Tuning a nanobody against Mycobacterium tuberculosis LppA

The target is the putative lipoprotein LppA: CTMDHNPDTSRRLTGEQKIQLIDSMRNKGSYEAARERLTATARIIADRVSAAIPGQTWKFDDDPNIQQSDRNGALCDKLTADIARRPIANSVMFGATFSAEDFKIAANIVREEAAKYGATTESSLFNESAKRDYDVQGNGYEFRLLQIKFATLNITGDCFLLQKVLDLPAGQLPPEPPIWPTTSTPH

The starting binder is a nanobody: QVQLQESGGGLVQPGGSLRLSCAASGFHLENYLMYWVRQAPEKGLEWVSVIDRYGGRIYYADSVKGRFTVSRDNAKNTLYLQMNSLKPEDAAQYYCAKRATGPSGKSGLVRGQGTQVTVSS

In silico complex, binder last:
Amino acid sequence: CTMDHNPDTSRRLTGEQKIQLIDSMRNKGSYEAARERLTATARIIADRVSAAIPGQTWKFDDDPNIQQSDRNGALCDKLTADIARRPIANSVMFGATFSAEDFKIAANIVREEAAKYGATTESSLFNESAKRDYDVQGNGYEFRLLQIKFATLNITGDCFLLQKVLDLPAGQLPPEPPIWPTTSTPH
Amino acid sequence: QVQLQESGGGLVQPGGSLRLSCAASGFHLENYLMYWVRQAPEKGLEWVSVIDRYGGRIYYADSVKGRFTVSRDNAKNTLYLQMNSLKPEDAAQYYCAKRATGPSGKSGLVRGQGTQVTVSS
């Protein structure tokens, strides 16, 4: 019987299936290394965009809520967050919004760099006066250039094991975290 | 299977309020930037709002700013749109949406069947 009301029990893995999935992912490297690599890619894209568009600048977003969201990463489909996560690059904020022509230039740079990760399926939802978006996905990666009030670049990667899981021997199920935290948070 | 199901539409008088819900299944809502879009008869799809994964950044179309509020409850896998001070020009089929993930080369939204909002005296 299911003690948790999990609405997608068809995706629930047995302990052996989980071990097999984890072991199959070990050669991809860690979530932490992948996050560093995606942030380096975000920097490369932002530098190329600024070089191609006179007067454009960029910085990593300094909003603490955005920074925390980026560090937290995204959830994987089949593994819990204590085992694996999808890395999110540090968010890029551009200093000025793009004209239509400049947005196309920036989007082409995004497309080129995303292709190196196997992300080639493009989409755009709106292209109004100053509001534009460009999204490219594939191989578990998403690159998004979004312009409404500010122009931002966000990159989310595929699912990667946490380093602490990689540090465990192959063929083992990672230990479950304690039932309650050491801080004794009341309920 | 990825699904989105909108609800909460109906008939309301000008100045009235409605709250739309969007129940997501088959994927983790918190992984996605989510949109509300709408379509009036004989018109194309119009963007209404976008909310990032955790609600840190939220944007609205100028036509609804100040009247509509988008929110999300990631623990319940649900997106909401609170619509106040409704006007006749807000009448439309409303959809929640995320970007498609898949092998197709087509641009895409995953959206539900929508929920009808009608504003009339």

The site spans strands, loops and a helical stretch of LppA. The nanobody's first binding loop, CDR1, lies against target L75 and R144. CDR2 reaches target D61, I66 and S69, while CDR3 covers target S123, L125, D133 and D135. Both chains are numbered sequentially, with no antibody numbering scheme.

All structures and binding outcomes here are predictions, with no measurements behind them. Each mutant is made from the running best, initially the starting nanobody.

What does S107E do in CDR3? The mutant is predicted to bind about as tightly as the start. Serine rests against target S123, whereas the longer glutamate meets T121, apparently an even trade. The mutation is not kept.

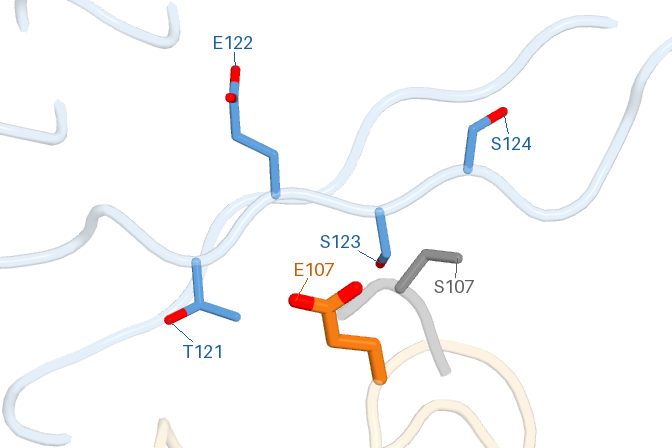
S107E near target T121 and S123, with the old side chain gray, the new one orange and target residues blue. Only one of the repeated predictions is pictured each time, with dashes for its possible hydrogen bonds; the text follows the consensus of the predictions, so the two can differ.

How about G102D and S104G, also in CDR3? Predicted binding again holds level, and neither is kept. The aspartate hydrogen bonds to the backbone of target N139, but binder position 104 loses its backbone hydrogen bond to target T121. The nanobody shifts and CDR1 picks up target R11, so gains and losses may cancel.

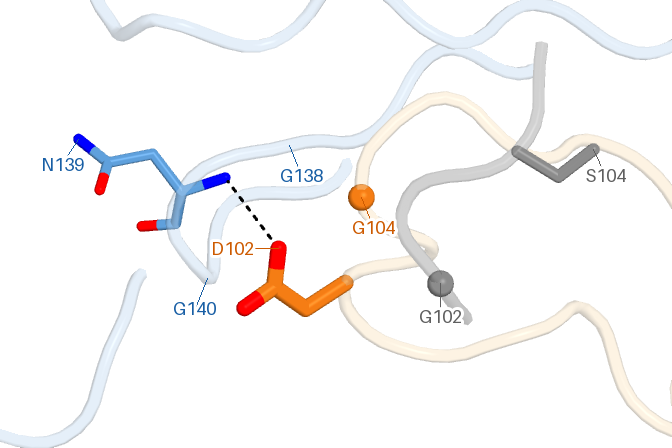
G102D and S104G beside target G138, N139 and G140.

What happens with L33F in CDR1 and R99H in CDR3? This mutant is predicted to bind more tightly and becomes the running best. Phenylalanine keeps leucine's contact with target R144 and extends to L146. Histidine gives up arginine's salt bridges to target D133 and D135, but hydrogen bonds to S123 and D133 and nestles against S124, L125 and D135. A close fit may matter more here than charge pairing, though either mutation could be responsible.

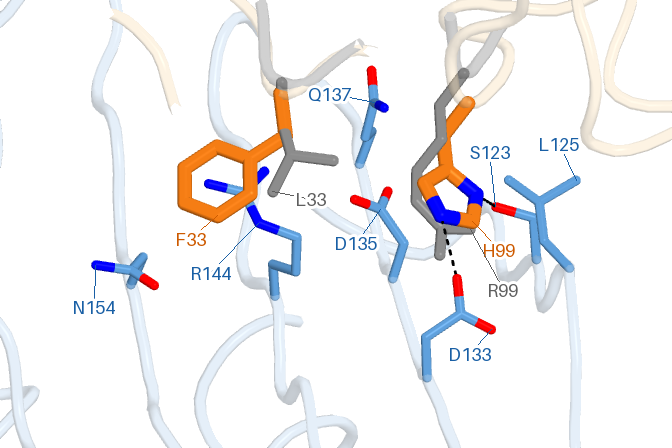
R99H and L33F among target S123, L125, D133, D135 and R144.

What if the same positions take F33W and H99A? Predicted binding is far weaker, and the nanobody cannot be placed reliably. Alanine cannot make histidine's hydrogen bonds to target S123 and D133, and tryptophan may be too bulky beside target R144 and L146.

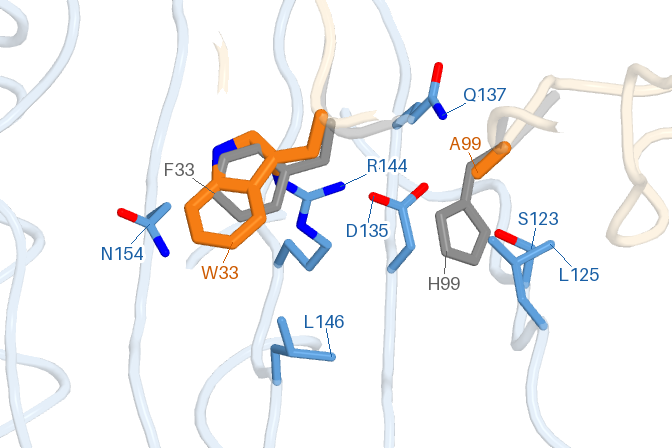
H99A and F33W with target S123, D135, R144 and L146.

How does H28F in CDR1 fare alongside T101L, G102N and L109M in CDR3? Predicted binding is essentially unchanged, so the running best stands. F28 exchanges a hydrogen bond to the backbone of target C76 for contact with N6 and R11, while staying on L75. Binder L101 leans on target Q137, N102 only grazes target T121, and M109 takes over leucine's contact with target L125.

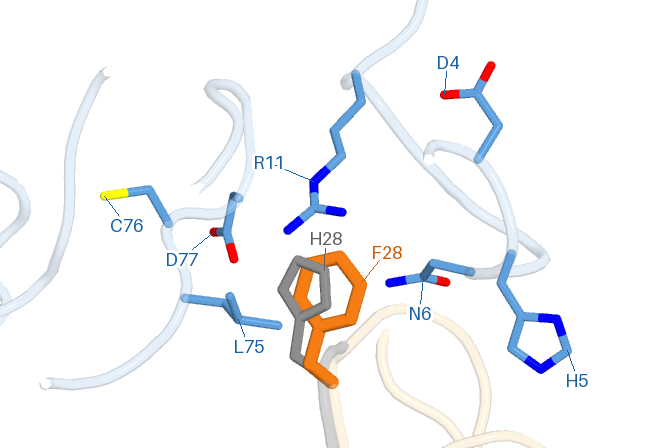
H28F near target N6, R11, L75 and C76.

What about R57Q in CDR2 with H99R? The mutant is predicted to bind far more weakly, with no dependable bound structure. Neutral glutamine cannot replace the salt bridge from binder R57 to target D61, and may also give up contact with I66 and F150. Arginine at 99 was compatible with the starting complex, which casts suspicion on R57Q without isolating it.

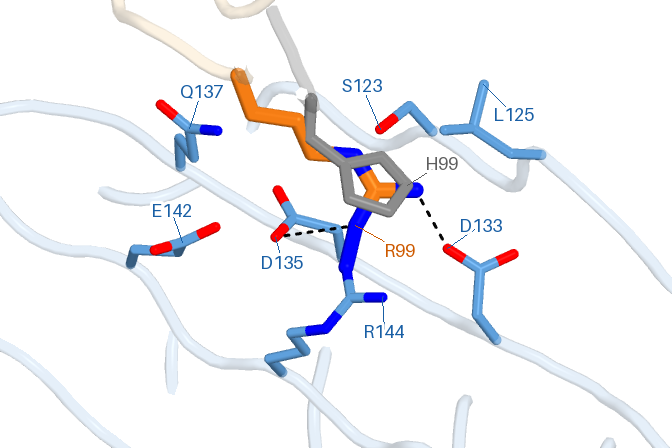
H99R with target S123, L125, D133 and D135.

Does G55R in CDR2 make a difference? It does: the mutant is predicted to bind more weakly. Glycine has no lasting target contact, and arginine merely brushes target S69, while binder Y59 loses target K149. The loop may need glycine's backbone flexibility.

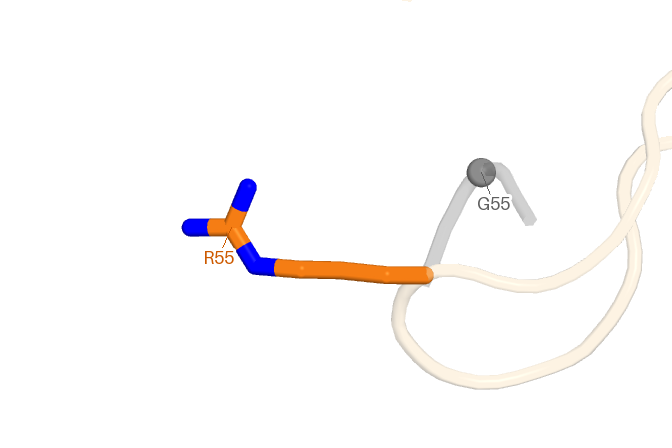
G55R, with no target residue near enough to be drawn.

What comes of N31W in CDR1 and Y59L in CDR2? Much weaker binding is predicted, and no convincing complex emerges. Binder N31 fits against target A74 and L75 and hydrogen bonds to the L75 backbone, an arrangement tryptophan probably cannot copy. Leucine may also cover target I148 and K149 less well than tyrosine's ring.

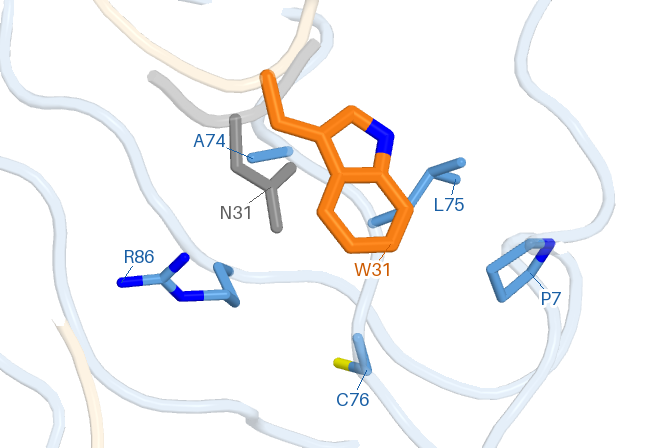
N31W beside target A74, L75 and C76.

And H28P and E30R in CDR1, with Y54F in CDR2 and P103K in CDR3? This mutant is predicted to bind slightly more tightly, and all four mutations join the running best. F54 lies along target N65, I66 and S69, where tyrosine met only S69. P28 and R30 both stay on target L75, although histidine's hydrogen bond to C76 goes, and binder position 103 remains out of contact. The broader fit against the helix is a plausible, unproven source of the gain.

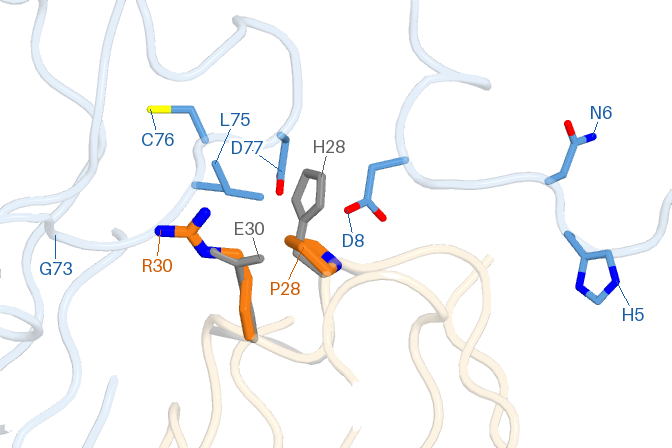
H28P and E30R near target L75, C76 and D77.

How do G26Q, F33E, R57I and T101S, spread over all three loops, turn out? The mutant is predicted to bind far more weakly and has no trustworthy placement. F33E puts a charge where a ring lay against target R144, L146 and N154. R57I removes salt bridges to target D61 and D63. Either looks costly, though the other mutations may contribute.

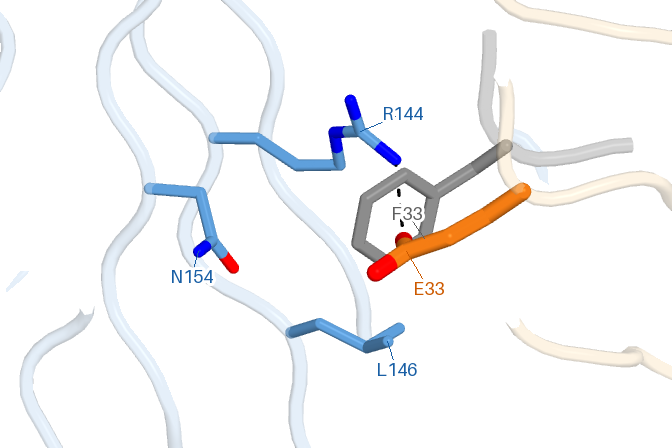
F33E with target R144, L146 and N154.

What does F33A do together with H99R, S104G and G108V in CDR3? Predicted binding again falls sharply, leaving the complex unresolved. Alanine removes the ring beside target L146, and arginine replaces the histidine fitted between target S123 and D133. Binder S104 and G108 have little direct contact to lose, but mutations there could reshape the loop.

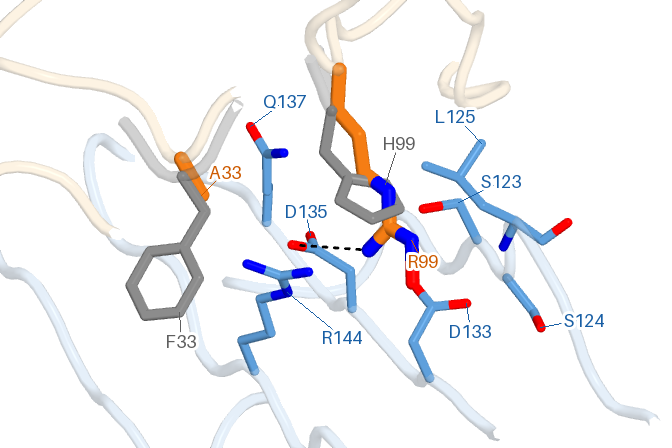
H99R and F33A among target S123, D133, D135 and R144.

What if L29F in CDR1 accompanies the reversions P28H, R30E and F54Y? This mutant is predicted to bind far more weakly. H28 regains its hydrogen bond to target C76, but Y54 retreats to target S69 alone. The nanobody moves, separating its F33 from target L146 and its Y35 from target F126. The reversions undo part of only a slight gain, so F29, which makes no lasting target contact, may be distorting CDR1 from within.

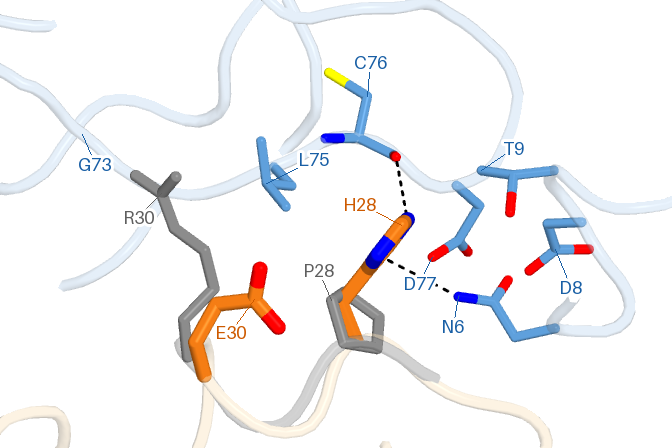
P28H and R30E near target N6, T9, L75 and C76.

Does G26Y in CDR1 change anything? Predicted binding stays about the same, and glycine is retained. Despite its size, tyrosine only skims target D8, much as glycine did. Elsewhere, new contacts with target M3 and P186 may offset lost ones with N65 and I66.

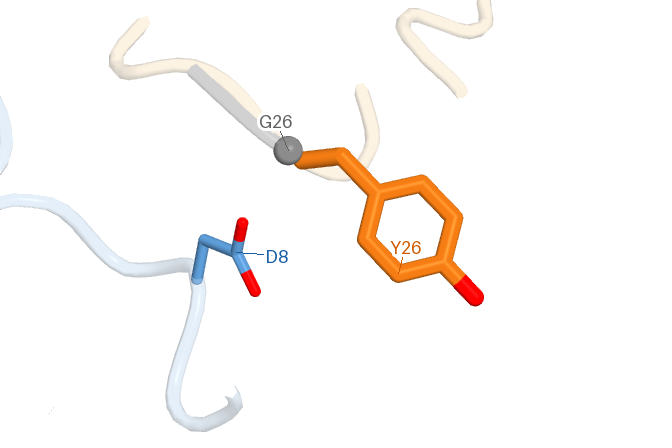
G26Y beside target D8.

What about G108V alone? It is predicted to bind far more weakly. Glycine only grazes target S123 and valine has no stable contact, so the contacts do not explain the drop. A branched side chain may disturb the shape of CDR3, which could also have hurt the earlier mutant carrying G108V.

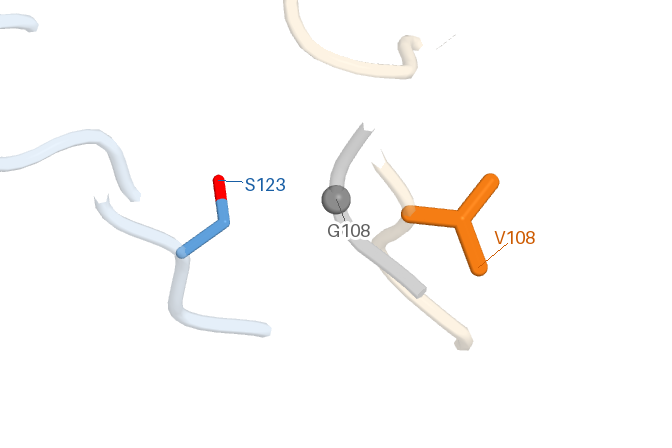
G108V beside target S123.

How does H99Y fare? Weaker binding is predicted. Tyrosine still hydrogen bonds to target D133, and swaps the bond to S123 for one to the L125 backbone. However, the nanobody repositions, with its Y35 leaving target F126 and its F54 leaving target N65 and I66. The larger ring seems to fit at the expense of other parts of the interface.

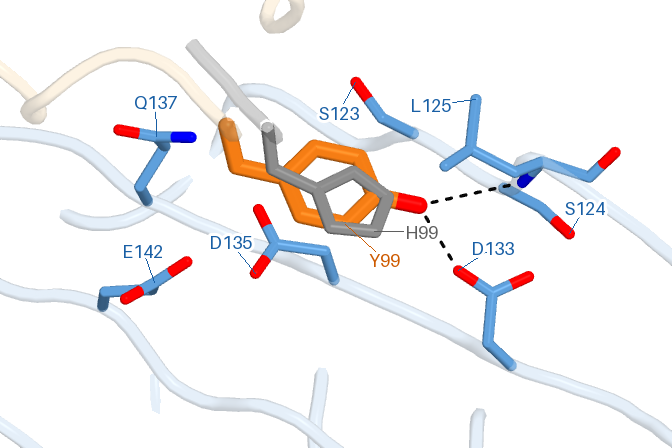
H99Y among target S123, L125, D133 and D135.

What follows from P28I plus R53S, F54S and Y59F in CDR2? The mutant is predicted to bind more weakly. I28 adds contact with target N6 and P7, but S53 loses arginine's salt bridge to target D70 and its contact with I88. S54 scarcely reaches the helix, and F59 keeps target I148 while losing K149. The thinning of CDR2 contacts is a likely cause.

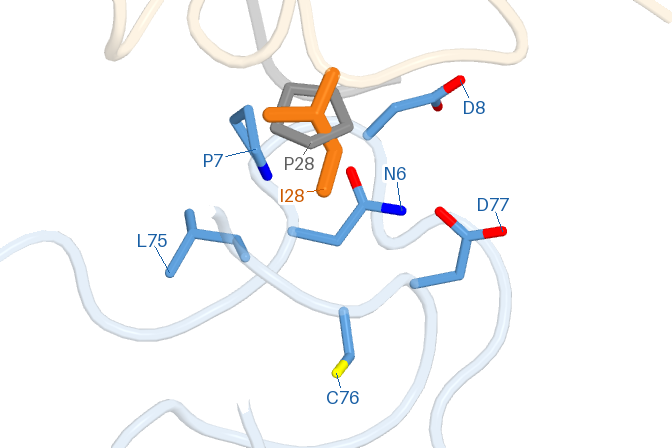
P28I near target N6, P7 and L75.

And P28Y on its own? This mutant is predicted to bind slightly more tightly and becomes the running best. Tyrosine rests on target L75 as proline did, and binder R53 gains a hydrogen bond to target S69. The broader ring may cover the leucine better, or the benefit may be indirect.

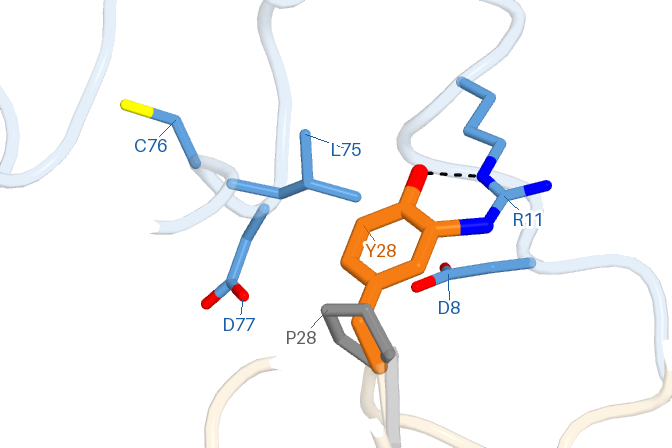
P28Y near target D8, R11 and L75.

What does R57H do with A100N, G102Y and K103W in CDR3? Predicted binding is much weaker. W103 gains a hydrogen bond to target D158 and contact with N139 and G140, N100 keeps the backbone bond to target Q137, and Y102 makes only glancing contact. H57 stays on target I66 but loses F150 and the D61 salt bridge, and the nanobody shifts. Every mutant replacing R57 fares badly, although none tests it alone.

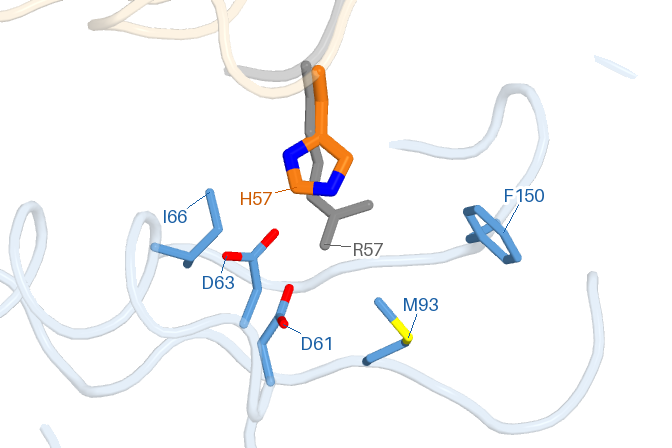
R57H with target D61, D63, I66 and F150.

What about G105P and L109N in CDR3? The pair is predicted to bind far more weakly. N109 stays beside target L125 and adds hydrogen bonds to S123 and the S124 backbone, while binder position 105 remains out of contact. Yet the nanobody shifts, and its F33, F54 and Y59 lose target L146, I66 and K149, respectively. Proline may constrain the loop, or a polar amide may suit target L125 less well than leucine does.

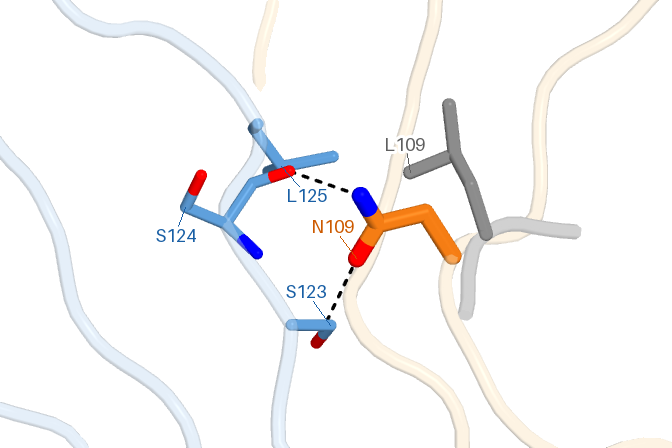
L109N beside target S123, S124 and L125.

The overall best design carries H28Y, E30R, L33F, Y54F, R99H and P103K. It is predicted to bind far more tightly than the start, with moderate confidence in the modelled interface.

Its sequence is: QVQLQESGGGLVQPGGSLRLSCAASGFYLRNYFMYWVRQAPEKGLEWVSVIDRFGGRIYYADSVKGRFTVSRDNAKNTLYLQMNSLKPEDAAQYYCAKHATGKSGKSGLVRGQGTQVTVSS

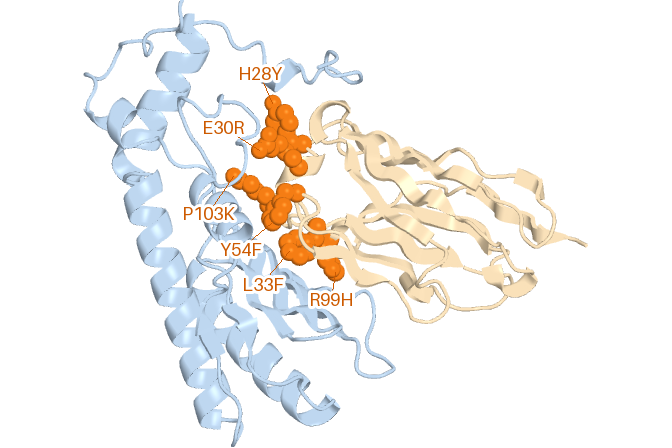
The final complex, with LppA pale blue, the nanobody pale orange and side chains that differ from the start as orange spheres.

So what does LppA want from a binder? The predictions favor F33 against target R144 and L146, paired with H99, a compact polar ring that hydrogen bonds to target S123 and D133. In CDR2 they favor arginines at 53 and 57, facing target D70 and D61, with F54 along the helix and Y59 on target I148 and K149. Binder Y28, R30 and N31 surround target L75, while the hydrophobic surfaces of binder Y35, W47 and L109 cover the patch at target L125 and F126.

The predictions argue against G55R, G108V and H99Y, each tested alone. Less directly, they discourage replacing R57, N31 or F33, or trimming CDR2 side chains to serine. They also suggest that new hydrogen bonds are a poor bargain when the nanobody slides off the contacts it already has.